# Designing a minibinder for an Enterococcus phage head-tail adaptor

The target is a phage head-tail adaptor from Enterococcus.

Target sequence: MPIIKNVNELTERIAFKKMERVKDEDGQMVESEVTVFECWANVRSQLLKDVLASIGTVLEGTLTFIIRYDQDYELTNDMKVAWKNKSYKIISINEGTAYKDFTTIIAKLIS

Starting binder sequence: SKEELRRIIAAIKRAIAFVRGKEAETRRLIARLERQGERYEAAFSKAVLAEFQFVRGLLQKLLRELQEELAQ

Computed backbone of the complex, before any changes:
């Protein structure tokens, strides 16, 4: 079994979720959290932790998700990221030209 | 409350300097990885650089807003 030494691999499964109004079985409109898509991600926290220590609680509870650049889905800031049974509010999505191989998402733990 | 603003402003300036240091380190790593032909690692490091640039930009925006508040 090979030992994977590249810590930059996309090994974590995450889901992007959005609140939508949908009809239930009785025809009534209800709000439901629906999964828009799922993907593999690299989850990072070390550098943001150092920044948080410098300025207190302003960025506390934030993680960075790095995913493959994907033009099939429009990511929006009103979506949430689900990872390991936790939910994160998106603060930033960076899909600029400088990062066309990867998309960088910064998100804050919802508590 | 102006004294509290000054303390927060000073902390943000230190955080900006810290993040700029990380940006410089990452740019050097990207250059090395490109010279070595490590395409995946170079591209990934550019995504990490984007994180640092966003955080620095956020801190700079916050700094300007607090400096304007202090001047009122």

Every structure and every change in binding described here is a computed prediction, with nothing measured in the lab.

## Helix 2 against the target's strands and N-terminal loop

With the replacement of glutamate 51 to leucine installed, the binder is predicted to prove far inferior to the template, meaning the best design so far, here the starting one. Glu51, on the binder's second helix, rests against target Thr64 and hydrogen bonds to it. Leucine's side chain cannot make that bond, which may be why this design has no reliable placement on the target.

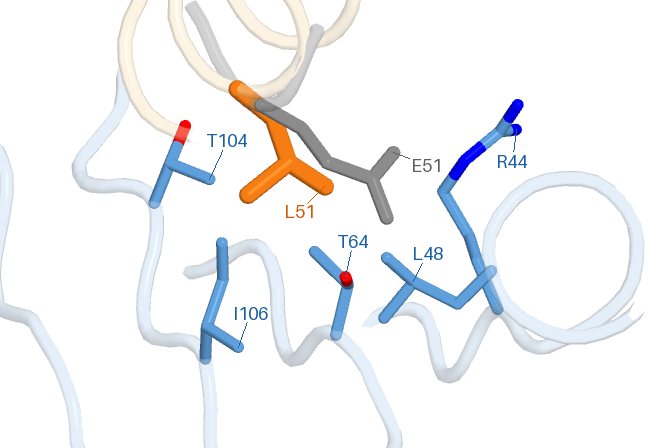
Glutamate 51 to leucine, overlaid on the template's pose, with the old side chain in gray, the new in orange, and target residues including Arg44 and Thr64 in blue. Dashes in these pictures mark polar contacts in a single prediction; some don't hold up in repeat predictions, and the text doesn't count them.

For glutamate 51 to arginine, the model expects binding to fall steeply. Arginine is polar, but it is longer, carries the opposite charge and donates hydrogen bonds where glutamate accepts them. The bound arrangement is again uncertain, suggesting that polarity alone is not enough beside target Thr64.

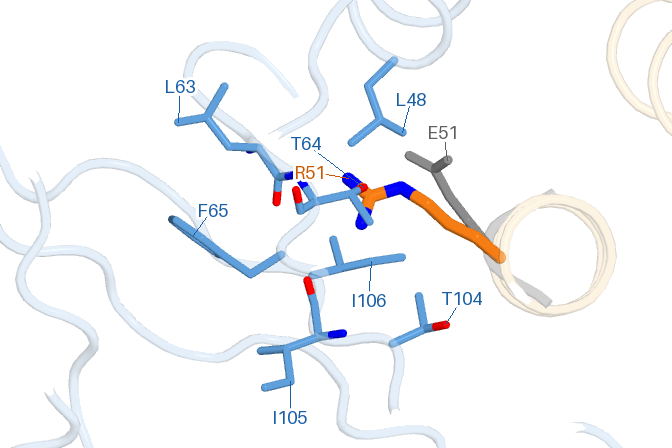
Glutamate 51 to arginine, overlaid on the template's pose, near target Thr64, Thr104 and Ile106.

The binder bearing phenylalanine 44 to methionine is predicted to stick to the target far worse than the template. The ring of Phe44 lies against target Asn8, Asn42, Ile66 and Phe102. Methionine is also hydrophobic, yet gives no convincing complex, so a broad, rigid ring may matter here.

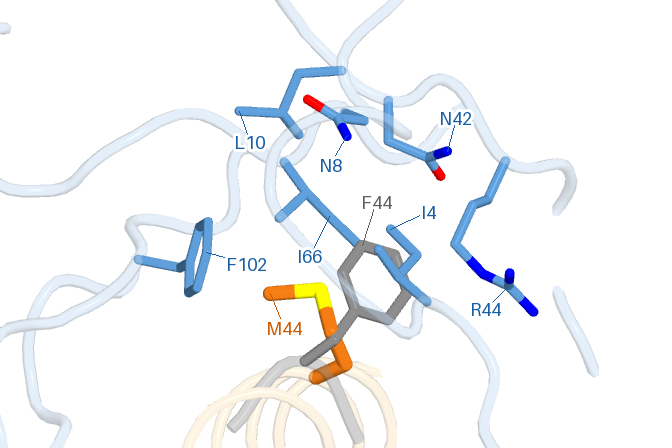
Phenylalanine 44 to methionine, with target Asn8, Asn42, Ile66 and Phe102.

Versus the template, the design with tyrosine 40 to phenylalanine binds about equally well in the model. Removing the hydroxyl ends a hydrogen bond to the backbone of target Asn8, and the ring now only grazes target Phe102. Binder Phe44 also loses touch with Asn8. These contacts appear dispensable, but with no gain the template keeps tyrosine.

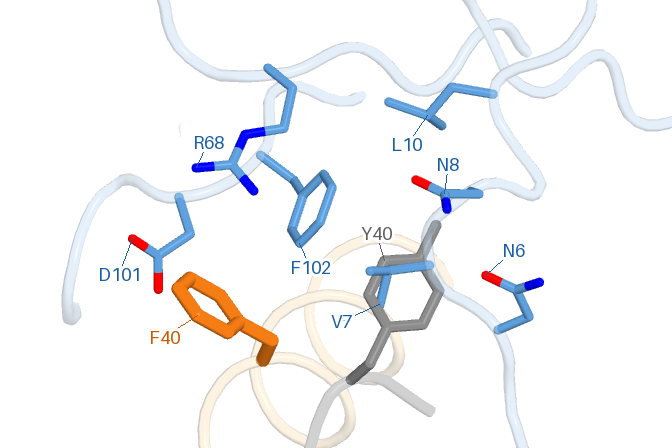
Tyrosine 40 to phenylalanine, with target Val7, Asn8, Arg68 and Phe102.

With phenylalanine 44 to aspartate installed, the binder is expected to prove much inferior, and it cannot be placed with confidence. A short, charged side chain takes the place of the ring that covers target Ile66 and Phe102. It probably both leaves a gap and resists being buried away from water.

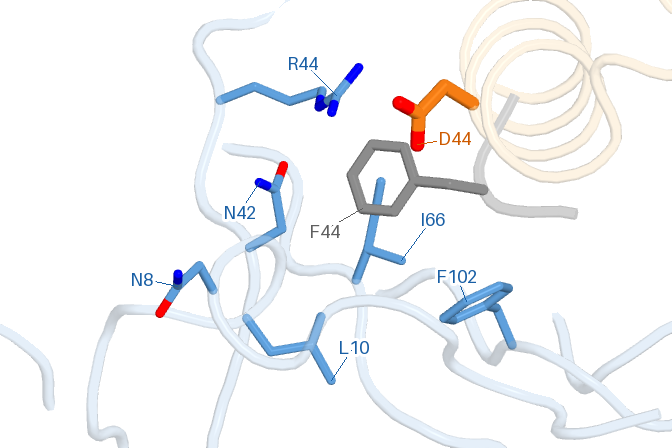
Phenylalanine 44 to aspartate, with target Asn42, Arg44, Ile66 and Phe102.

For valine 48 to serine, the model expects binding to drop sharply. Binder Val48 leans on target Arg44, whose side chain offers a hydrocarbon stretch as well as a charge. Serine is smaller and polar, and the lack of a well-defined complex suggests that valine's nonpolar bulk is needed.

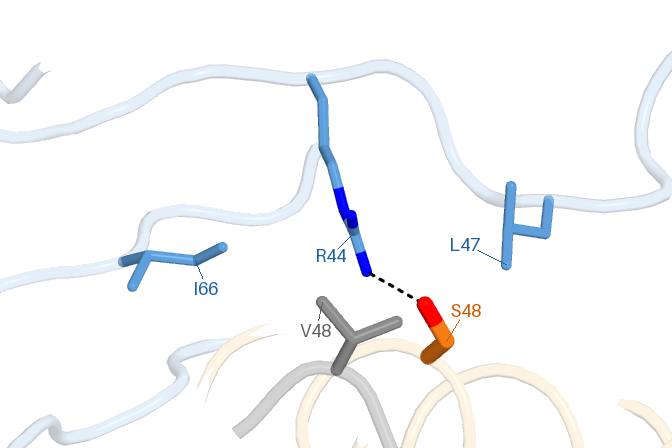
Valine 48 to serine, with target Arg44, Leu47 and Ile66.

## The target's Tyr99 loop and the neighboring strands

The binder bearing lysine 46 to alanine is predicted to stick better than the template. Lys46 only brushes target Tyr99, whereas alanine settles against it. Elsewhere, binder Glu34 gains a hydrogen bond to Tyr99, while binder Arg39 bonds to that residue's backbone and forms a salt bridge with target Asp101. Removing the long lysine plausibly lets this target loop sit closer, an example of a replacement acting beyond its own position. This design becomes the template.

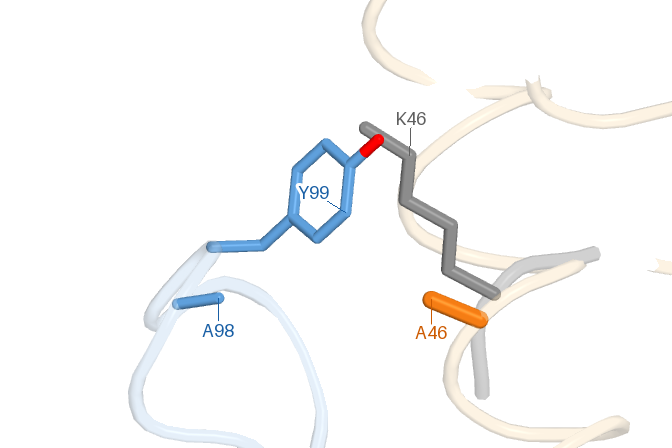
Lysine 46 to alanine, with target Ala98 and Tyr99.

Versus the new template, the design with phenylalanine 44 to histidine is computed to bind far worse. Histidine keeps a flat ring, but a smaller and more polar one, and no dependable bound structure emerges. The patch around target Ile66 and Phe102 seems to need ring shape and hydrophobic surface together.

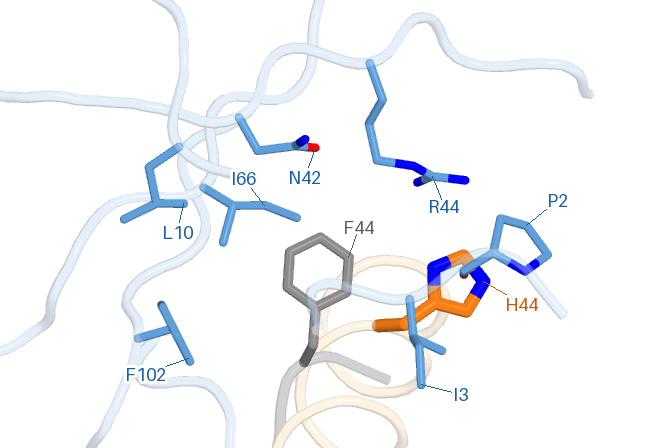
Phenylalanine 44 to histidine, with target Leu10, Asn42, Ile66 and Phe102.

With glutamate 51 to lysine installed, the binder is predicted to be a far inferior one. In this template, Glu51 forms a salt bridge with target Arg44, hydrogen bonds to target Gln46 and Thr64, and touches target Ile106. Lysine would put a positive charge near the arginine. Repulsion is a reasonable guess, though the complex is too uncertain to show it.

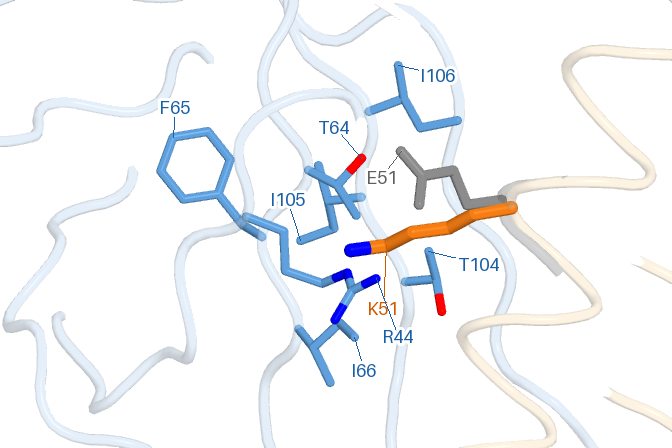
Glutamate 51 to lysine, overlaid on the template's pose, near target Arg44, Thr64 and Ile106.

For phenylalanine 54 to tyrosine, the model expects binding to hold. The ring stays on target Ser92 and Ile106 and trades target Ile91 for target Leu59. Binder Leu58 reaches target Thr57, while binder Phe18 and Val55 leave target Val51 and Leu48, respectively. The gains and losses seem to cancel, and the template is unchanged.

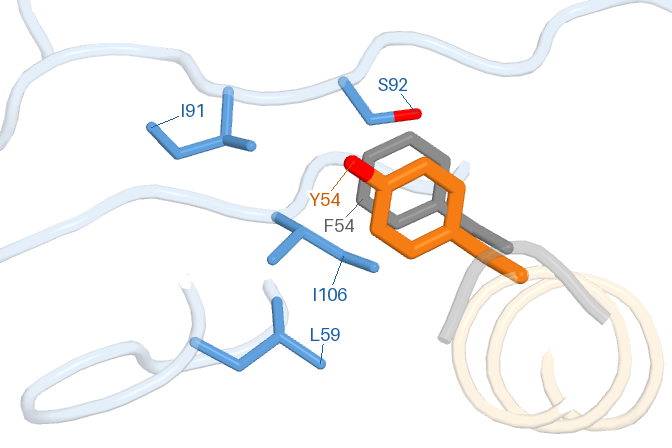
Phenylalanine 54 to tyrosine, with target Leu59, Ile91, Ser92 and Ile106.

The binder bearing alanine 42 to phenylalanine is expected to stick about as well as the template. Either side chain contacts target Tyr99. Binder Val19 and Phe54 pick up target Leu47 and Leu59, respectively, but the contacts with target Val51 and Leu48 are again lost. There appears to be room for a ring without any net reward, so alanine stays.

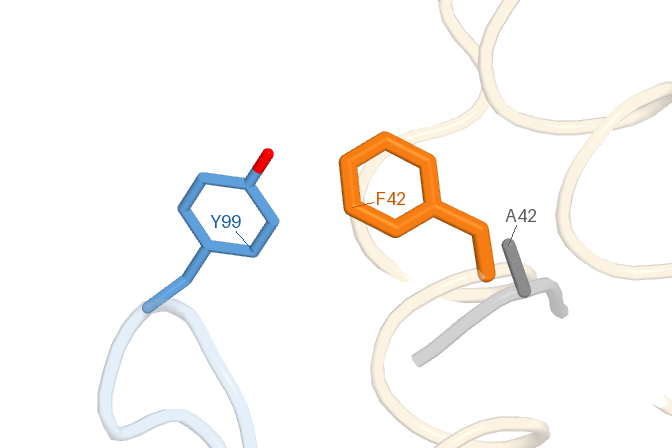
Alanine 42 to phenylalanine, with target Tyr99.

Versus the template, the design with alanine 50 to threonine is predicted to bind about equally well. Threonine keeps the contact with target Asn94 and adds a hydrogen bond to target Thr104, while the contacts with target Val51 and Leu48 drop away. A new hydrogen bond often gains little, because its partners must give up bonds to water. That may apply here, and the replacement is not kept.

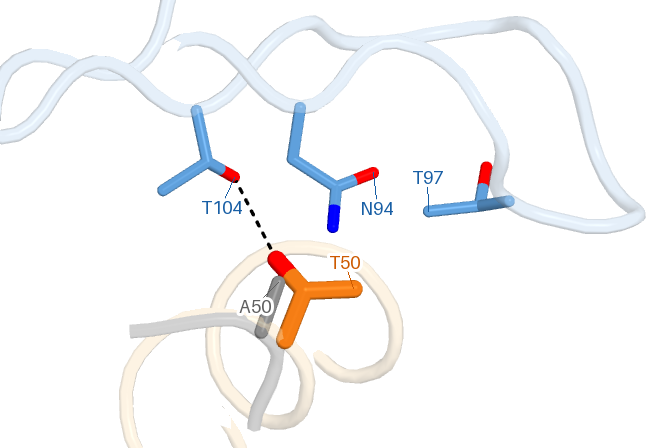
Alanine 50 to threonine, with target Asn94, Thr97 and Thr104.

With alanine 47 to leucine installed, the binder proves greatly inferior in the model. Binder Ala47 sits against target Ile66, close enough to the strands for its backbone to hydrogen bond with target Thr104. Leucine yields no trustworthy placement, probably because its bulk prevents so close an approach.

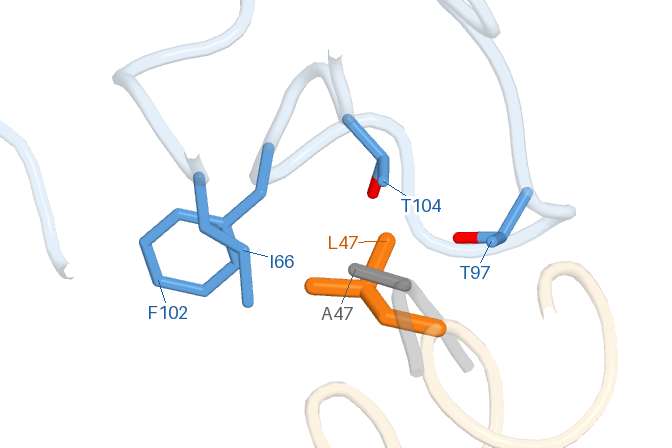
Alanine 47 to leucine, with target Ile66, Phe102 and Thr104.

For phenylalanine 54 to methionine, the model expects binding to rise. Methionine gives up target Ile91, keeps Ser92 and Ile106, and reaches Ile93, Asn94 and Thr104 along the same strands. Binder Leu62 also meets target Thr57, although binder Phe18 leaves target Val51. A flexible chain may follow this surface better than the rigid ring of phenylalanine or tyrosine. The same replacement fares badly at binder position 44, so its value depends on the surroundings. This design, carrying both Ala46 and Met54, becomes the template.

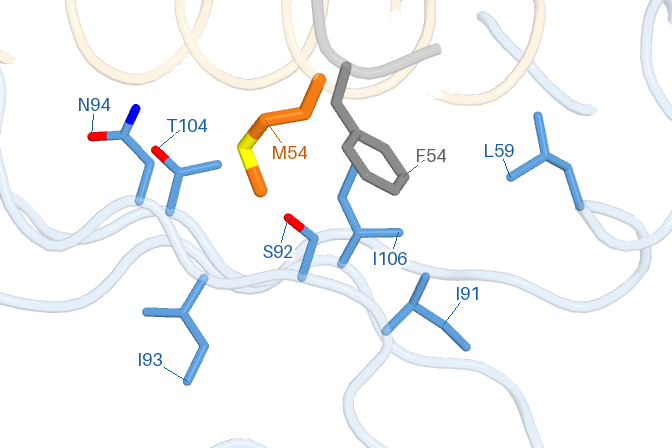
Phenylalanine 54 to methionine, with target Ser92, Ile93, Asn94, Thr104 and Ile106.

The binder bearing alanine 43 to isoleucine is predicted to stick far worse than this template. Like alanine, isoleucine touches target Tyr99, Asp101 and Phe102, but its neighbors are disturbed. Binder Arg39 loses its contact with Tyr99 and its salt bridge to Asp101. Binder Tyr40 gains target Val7 but loses its hydrogen bond to the backbone of target Asn8. The branched side chain probably wedges the helix and the target's loop apart.

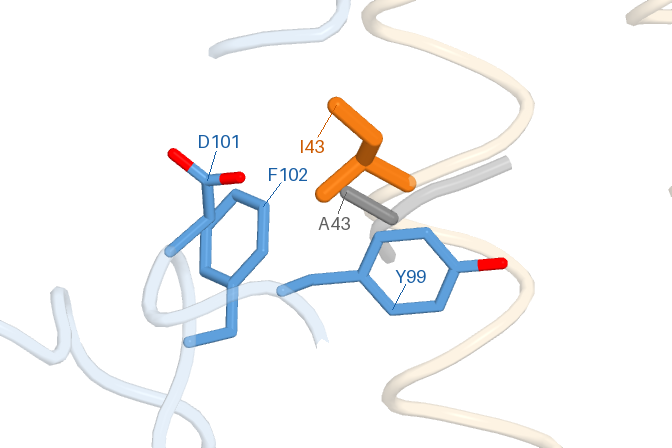
Alanine 43 to isoleucine, with target Tyr99, Asp101 and Phe102.

## Along helix 2, from the target's Thr57 loop to its Phe102

Versus the template, the design with leucine 62 to phenylalanine is modelled to bind about equally well. The side chain's contact shifts from target Thr57 to neighboring Val58. One loop contact apparently serves as well as the other, and the template keeps leucine.

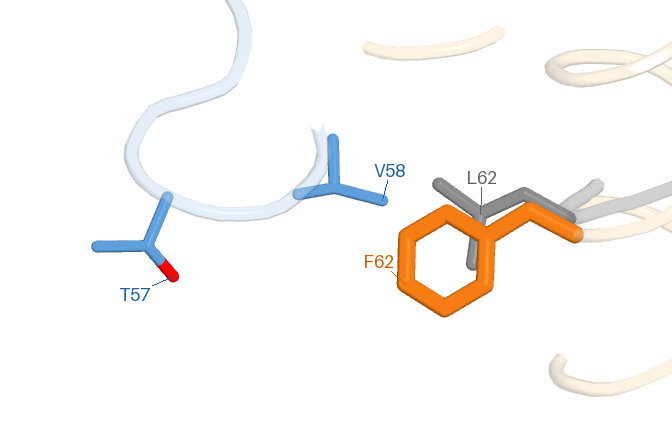
Leucine 62 to phenylalanine, with target Thr57 and Val58.

With valine 48 to aspartate installed, the binder is expected to prove far inferior. A negative charge might seem a natural partner for target Arg44, on which valine rests, yet the model finds no secure way to dock this design. Together with the serine result, this suggests that the position depends on nonpolar contact. In the template, binder Glu51 already pairs with the arginine's charge.

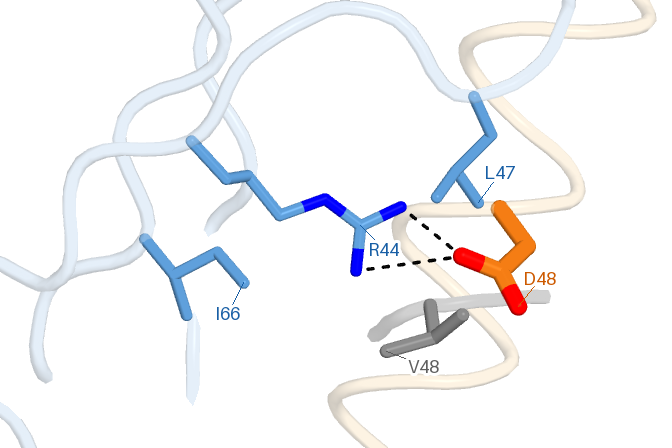
Valine 48 to aspartate, with target Arg44, Leu47 and Ile66.

For leucine 59 to glutamate, the model expects binding to stay about level. Both the old and the new side chain touch the target's own Leu59. Glutamate may make that contact through its methylene groups while leaving its charge in water. The replacement is not carried forward.

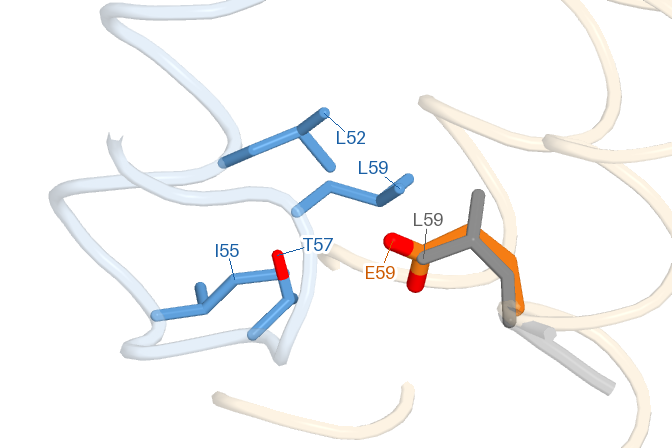
Binder leucine 59 to glutamate, with target Ile55, Thr57 and Leu59.

The binder bearing alanine 43 to glycine is predicted to stick about as well as the template. Without the methyl group, the residue only skims target Tyr99, Asp101 and Phe102. Read alongside the isoleucine result, this implies that being small matters more here than making contact. Alanine is retained.

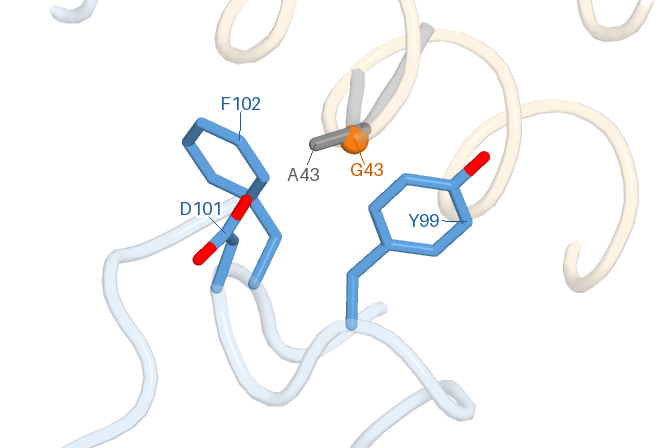
Alanine 43 to glycine, with target Tyr99, Asp101 and Phe102.

## The whole interface

The best design of the series combines lysine 46 to alanine with phenylalanine 54 to methionine. It is predicted to bind far better than the start, and its interface is modelled with confidence.

Final binder sequence: SKEELRRIIAAIKRAIAFVRGKEAETRRLIARLERQGERYEAAFSAAVLAEFQMVRGLLQKLLRELQEELAQ

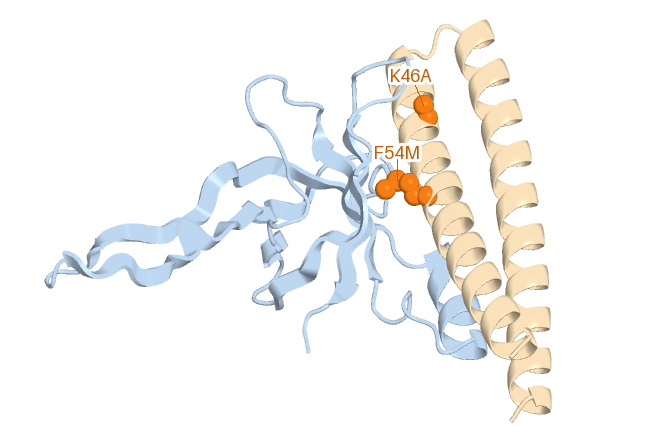
The final complex, with the target in pale blue, the binder in pale orange, and the changed side chains, Ala46 and Met54, as orange spheres.

The predictions favor a binder that lays its second helix closely across the target's strands, with positions 44, 47, 48 and 51 carrying the interface. Position 44 does best with phenylalanine against target Ile66 and Phe102, and position 47 with an alanine small enough to let the backbone approach target Thr104. Position 48 favors nonpolar valine on target Arg44, while position 51 favors glutamate, which pairs with that arginine and hydrogen bonds to target Thr64.

Around this core, the predictions favor small side chains facing the target's Tyr99 loop: alanine at binder position 46, and alanine or glycine at 43. In the final design, binder Glu34 and Arg39 also engage that loop. At position 54, flexible methionine is preferred to either aromatic ring tried. Binder positions 40, 42, 50, 59 and 62 each tolerate the one replacement tested, without predicted benefit.

The binder changes to avoid, by these predictions, are added bulk at 43 or 47, a smaller or more polar side chain at 44 or 48, and loss or reversal of the negative charge at 51.